A binder for this site on tRNA pseudouridine synthase A has to cover exposed hydrophobic side chains while accommodating the arginines and polar groups around them. All structures and binding outcomes described here come from computation, and none from experiment.

Target sequence: MDNPPSKNVRLVLEYDGARYHGFQRQAGRATIEEELLAGMERILQQKVKISYAGRTDAGVHARWQVINFHTTRDIDPHRFRWALNCVLPQDIVVKRAEIVALDFDARKNAREREYRYYILNRAYPSAFNQRCLLVTRTLDIEGMKEACGYLEGTHEFNSFCKLEEEGTDTVRNLYQCECRKEEDFVILIFRANSFLRHMVRSMVGTIMEVGLGKMAPTGVREILESRDRRRAGATAEARGLFLWDVRY

Starting minibinder, 89 residues: SLSEINVINEEGTIFILDPDNKEATREAVADLFQELLMGPGDAVYLIIDKESGRSVELTADEIFEAIEEAFEAGQDNILHALHNRIEAA

Folding the sequences together gives this model.
Amino acid sequence: MDNPPSKNVRLVLEYDGARYHGFQRQAGRATIEEELLAGMERILQQKVKISYAGRTDAGVHARWQVINFHTTRDIDPHRFRWALNCVLPQDIVVKRAEIVALDFDARKNAREREYRYYILNRAYPSAFNQRCLLVTRTLDIEGMKEACGYLEGTHEFNSFCKLEEEGTDTVRNLYQCECRKEEDFVILIFRANSFLRHMVRSMVGTIMEVGLGKMAPTGVREILESRDRRRAGATAEARGLFLWDVRY
Amino acid sequence: SLSEINVINEEGTIFILDPDNKEATREAVADLFQELLMGPGDAVYLIIDKESGRSVELTADEIFEAIEEAFEAGQDNILHALHNRIEAA
Repeated sequence: MDNPPSKNVRLVLEYDGARYHGFQRQAGRATIEEELLAGMERILQQKVKISYAGRTDAGVHARWQVINFHTTRDIDPHRFRWALNCVLPQDIVVKRAEIVALDFDARKNAREREYRYYILNRAYPSAFNQRCLLVTRTLDIEGMKEACGYLEGTHEFNSFCKLEEEGTDTVRNLYQCECRKEEDFVILIFRANSFLRHMVRSMVGTIMEVGLGKMAPTGVREILESRDRRRAGATAEARGLFLWDVRY
Repeated sequence: SLSEINVINEEGTIFILDPDNKEATREAVADLFQELLMGPGDAVYLIIDKESGRSVELTADEIFEAIEEAFEAGQDNILHALHNRIEAA
């Protein structure tokens, strides 16, 4: 018979995922979760279990990852944030730390996740920023905007996930799919209640086929309706993808 | 580059912050923060620059103040924070 945890701590993180094999701990691989736990458990002198809002793939970044954990330690969250930032690798940063309700769960209570994918659309790479996909051919932005429109709404997203083989529910409500151009960047914005494994990167790959003129925008609707992942474009590289926001 | 800092608590425990040994330093910093977070804010620590021999006494609360000031100045590690206080002493 165990005593309940005395506190529930929420952390907001940002990280460059380039060096990591995803968020979730894996034996023998560098991961965001492993680095967090190593720092946290050393400081707390206590093993903890993390809940997290989004399971980011290998190489995927986060602007606003949310986690929580329970602890029996009586800690000042503001000072805990500084302590963590002093011990974590430079590419993982705690932006906020706070005490939250004991029943808060970063994964289960999230109502919305936002991902953004950054495409640098110009003839040469960036010397300053590697967190984007370089595309040197001029993209058809209006076609990409139309393609995004077909993906919005409630659908079965079987065509845009790689790991759903066991009858898993693939219905998602994509609240927003938007293509913006800001100077040399083309930014794809996705907001939904949740996303399937590889879903955003698969959708980006197909939207890019439209941008490159390899597919008509209506082809995206046809792929979505076919429920056949083999018809989708190649899964986009992780380097351009950010978990941008999580809302509760 | 910054020289090694030793942080010594009232019991004589030494936390060695050596920029040339990043793994051991990370562990020492985590152990120091465990103590700073769990202990009283007025606990006193002796902070020594191993190269110069200069030192300063700081309370736990003052160490956190030093860290906050360094972060606000764009200096993102505890060695900078502690060196700043030794230089100011």

The binder meets the target mainly through two helices. On helix 1, F33 rests against target A83 and C86, Q34 against target I43 and Q45, and D31 pairs with target R42. Helix 2 lies along target R79, W82, N85 and C86. Each design makes one mutation in the template, meaning the best design so far.

Relative to the starting template, R26->L is predicted to bind about the same. On helix 1, leucine still touches target V87 but gives up arginine's hydrogen bond to its backbone, and binder E27 and D31 lose contact with target R42. These interactions appear dispensable here, and the template keeps R26.

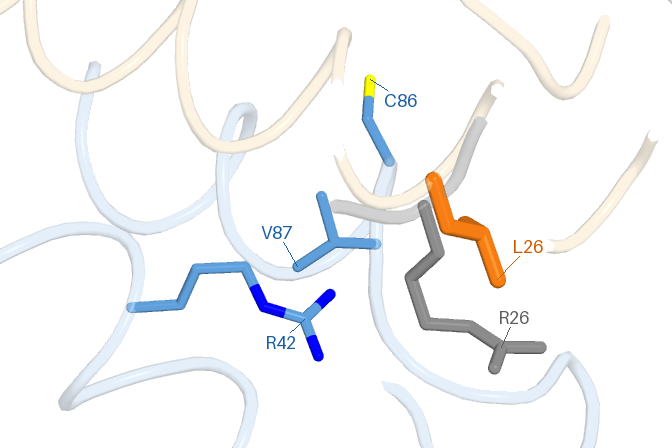
R26->L near target R42, C86 and V87, with the old side chain in gray, the new one in orange and target residues in blue. Dashes in these pictures mark polar contacts in a single prediction; a bond that most other predictions lack is treated as absent in the text.

Carrying V29->A, the binder is expected to attach more firmly. The smaller helix 1 side chain only grazes target V87, while binder F33 gains contact with that residue. Removing valine's branches may give the ring room to settle. This design becomes the template.

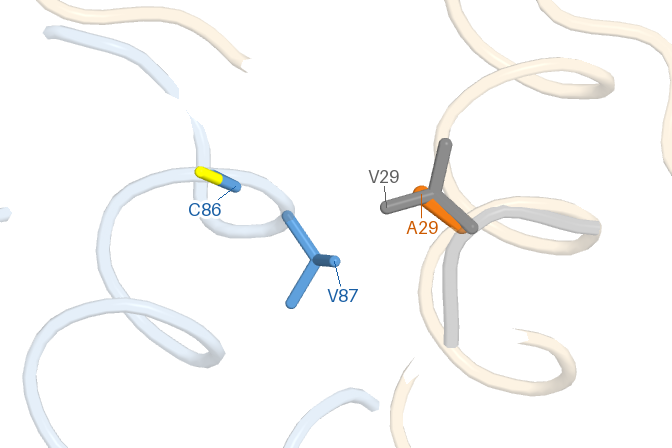
V29->A beside target C86 and V87.

Predicted affinity after Q34->L stands far below that of the template. Glutamine lies against target I43 and Q45, whereas the leucine design cannot be placed reliably on the target. This helix 1 position may need a polar group, though there are no new contacts to confirm it.

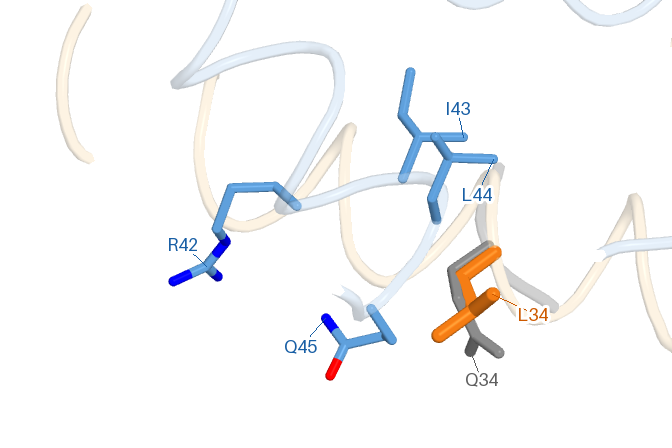
Q34->L with target R42, I43, L44 and Q45.

The F71->H mutant looks like a large step backward in the predictions. Phenylalanine on helix 2 leans on target W82 and N85, and with histidine no dependable bound arrangement emerges. A smaller, more polar ring probably covers this surface poorly.

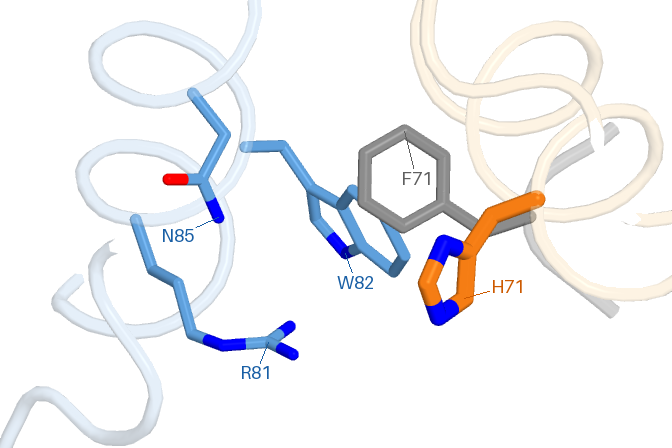
F71->H with target R81, W82 and N85.

The F33->M variant is computed to bind the target about as well as the template. Methionine keeps target A83 and C86 and trades V87 for I43, while binder A30 reaches target V87 and binder L37 reaches target I75. A flexible hydrophobic chain seems able to substitute for the ring, but F33 stays.

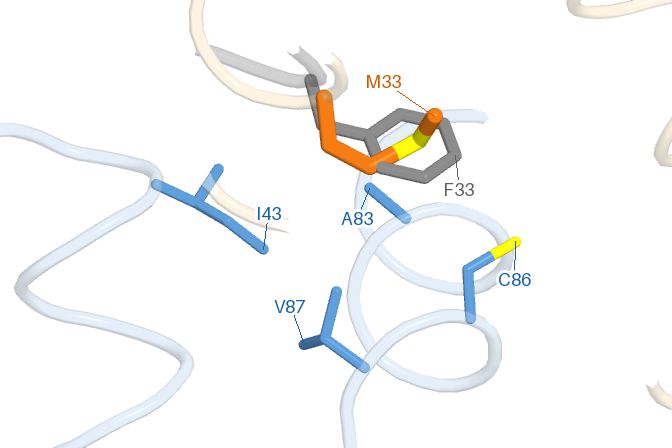
F33->M among target I43, A83, C86 and V87.

Engineered into the template, F71->I greatly loosens predicted binding. No trustworthy complex remains to compare with phenylalanine's packing against target W82 and N85. Together with the histidine result, this suggests that the position needs a large nonpolar ring, with neither hydrophobicity nor aromaticity sufficient alone.

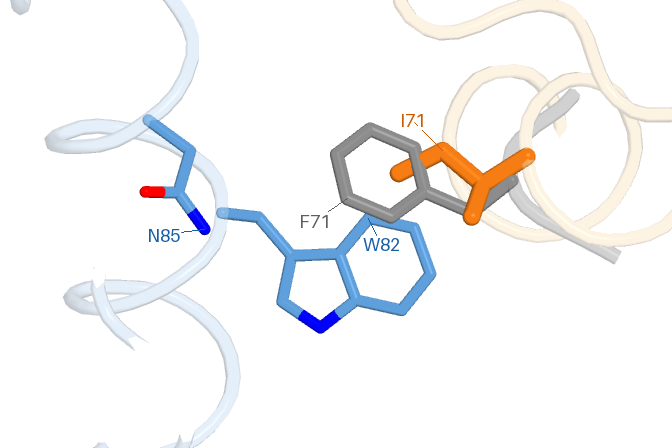
F71->I beside target W82 and N85.

Relative to the template, F33->W is predicted to bind far worse. Phenylalanine fits against target A83, C86 and V87, but the tryptophan design has no convincing placement. Its fused rings are probably too bulky for this part of the interface.

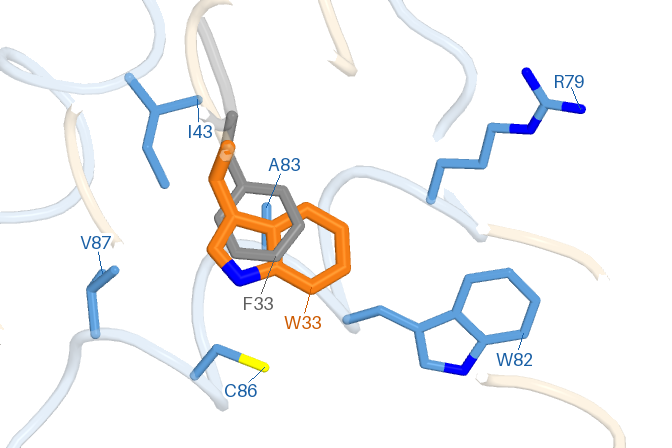
F33->W with target I43, R79, W82, A83, C86 and V87.

With F33->L, the binder is expected to attach less firmly. Leucine retains target A83 and C86 but misses V87, and binder I78 loses its contact with target C86. Unlike methionine, it does not pick up target I43, so its shorter reach may leave the patch underfilled.

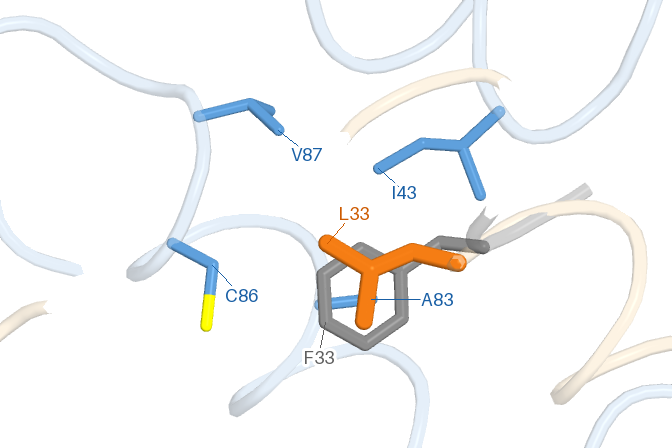
F33->L among target I43, A83, C86 and V87.

Computed affinity after N77->S stands above that of the template. This binder loop position scarcely meets target C86 with either side chain, so the contacts do not explain the gain. S77 joins A29 in the template.

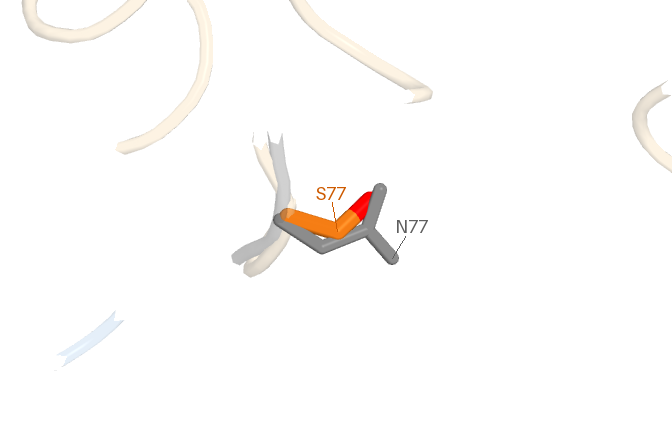
N77->S, with no target residue close enough to be drawn.

The F64->Y mutant looks like a step backward in modelled binding. Both rings sit on target R79 from helix 2. Binder I67 gains contact with target C86, and binder D76 gains a hydrogen bond to target Q90. The added hydroxyl may be awkward to accommodate, but the contacts show no clear cause for the decline.

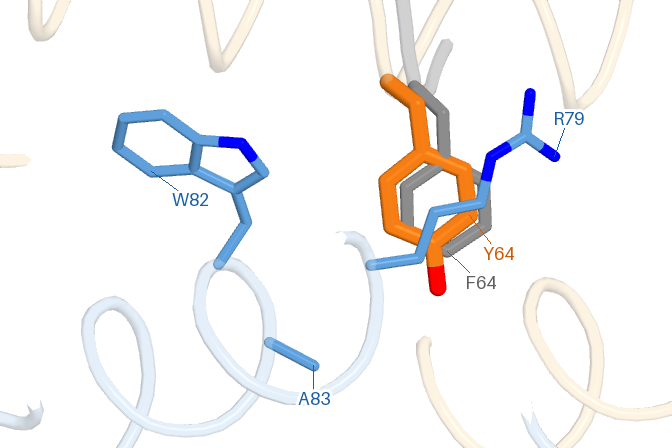
F64->Y near target R79, W82 and A83.

As for the A29->V variant, it is predicted to bind the target worse. Restored valine presses on target V87 again, binder F33 loses that contact, and binder E27 loses its salt bridge to target R42. The preference for alanine thus holds with S77 present, supporting the idea that valine crowds out the ring.

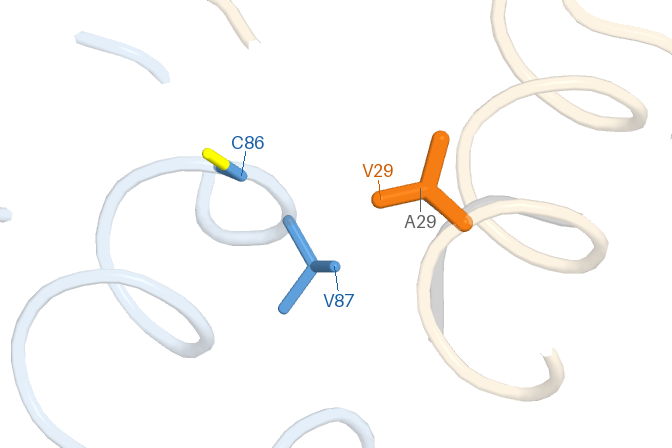
A29->V beside target C86 and V87.

Introduced into the template, E27->F roughly preserves predicted binding. Phenylalanine on helix 1 still lies against target R42 but cannot form glutamate's salt bridge. Either the ring compensates by packing against arginine or the charge pair contributes little. The template retains E27.

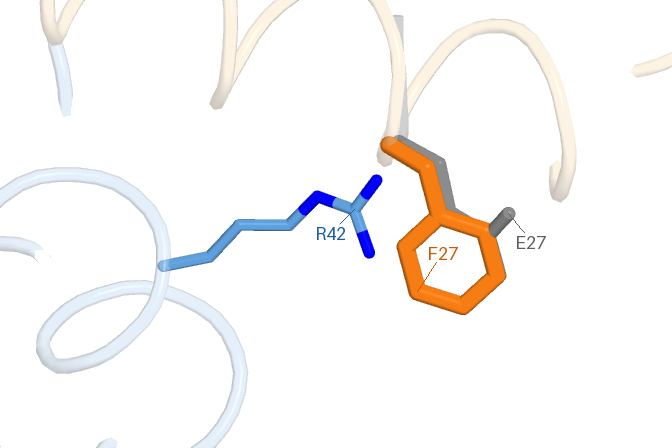
E27->F next to target R42.

Compared with the template, E68->W is expected to bind worse. Both side chains contact target W82 from helix 2, and the much larger indole finds no new partner. The contacts leave the loss unexplained, but an aromatic residue on the target evidently does not guarantee a benefit from adding another.

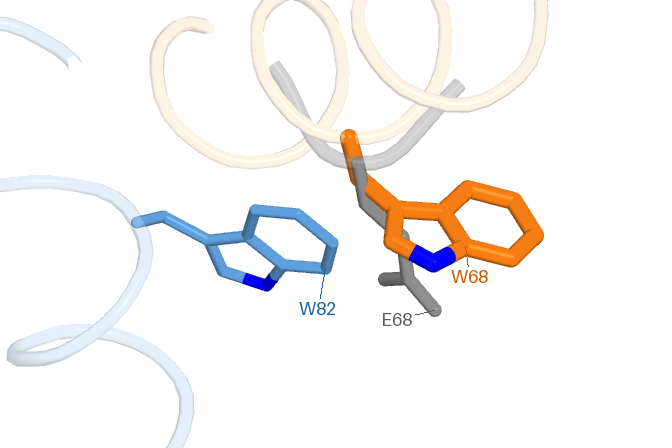
E68->W next to target W82.

Carrying Q34->H, the binder is predicted to attach far more firmly. Histidine maintains the packing against target I43 and Q45 and adds a hydrogen bond to the I43 backbone. Backbone groups near a helix end often lack partners, and a rigid polar ring may be well placed to supply one, which leucine cannot do. H34 enters the template.

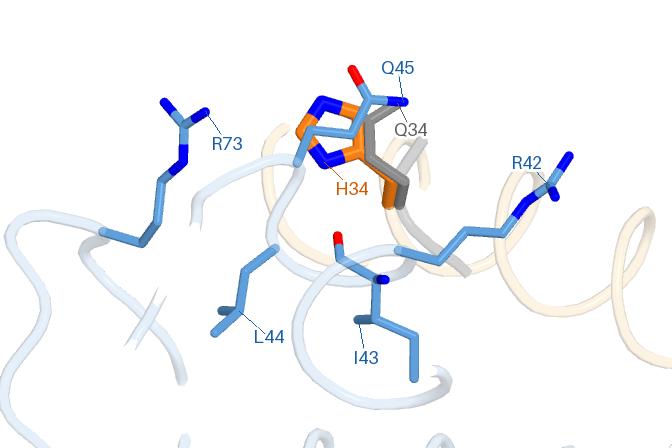
Q34->H with target R42, I43, L44, Q45 and R73.

Modelled affinity after A30->I falls below that of the template. Alanine on helix 1 touches target R42, and isoleucine extends to target I43 and V87 as well. Binder R26 and H34 gain hydrogen bonds to the target's V87 backbone and Q45, respectively, while binder E27 stops packing against target R42. Despite the added contacts, the bulk may disturb how the helix sits.

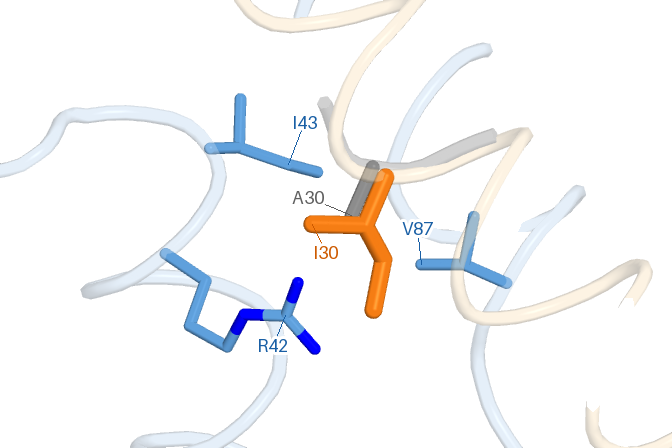
A30->I among target R42, I43 and V87.

The E27->K mutant looks like a wash in the predictions. Lysine replaces the salt bridge to target R42 with a nearby like charge, yet keeps the packing, and a backbone hydrogen bond to R42 forms. Along with the phenylalanine result, this suggests that charge matters little here. E27 remains.

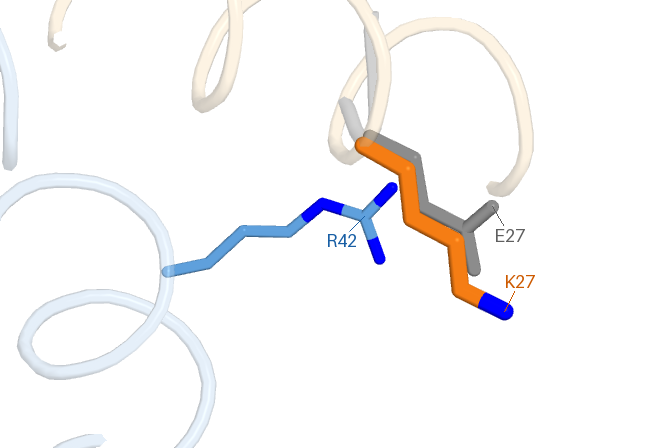
E27->K next to target R42.

The A30->D variant is computed to bind the target far worse. Aspartate forms a salt bridge with target R42 as binder E27 loses its own. The hydrogen bonds seen with isoleucine appear again, and binder I67 reaches target C86. Since E27's bridge seems expendable, the likelier cost is forcing a charged group into a tight space beside hydrophobic residues.

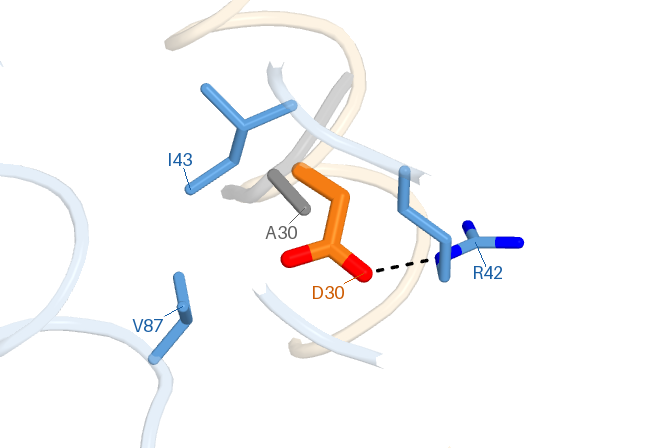
A30->D among target R42, I43 and V87.

The best design overall is V29->A + Q34->H + N77->S. It is predicted to bind far better than the start, and its interface is modelled with confidence.

Final sequence: SLSEINVINEEGTIFILDPDNKEATREAAADLFHELLMGPGDAVYLIIDKESGRSVELTADEIFEAIEEAFEAGQDSILHALHNRIEAA

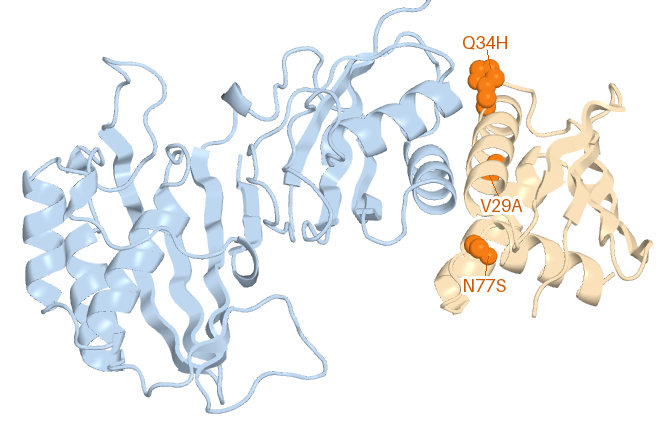
The whole final complex, with the target in pale blue, the binder in pale orange and the side chains that differ from the start as orange spheres.

The predictions favor a closely fitted hydrophobic center with a polar anchor beside it. Binder position 33 covers target I43, A83, C86 and V87 as phenylalanine, and methionine does about as well. Position 71 favors phenylalanine against target W82, N85 and C86, and position 34 favors histidine bonded to the target I43 backbone. Alanine is preferred at binder positions 29 and 30, and serine at 77 for reasons that remain unclear.

Binder positions 26 and 27 tolerate the substitutions tried. The binder's salt bridges from D31 to target R42 and from D61 to target R79 persist, as does packing by its L37, M38 and I67, though none of these positions is tested by mutation. On the binder, the predictions argue against extra bulk at 29 or 30, aspartate at 30, tryptophan or leucine at 33, leucine at 34, tyrosine at 64, tryptophan at 68, and histidine or isoleucine at 71. They favor side chains matched to the available space and polarity over those that simply add contacts.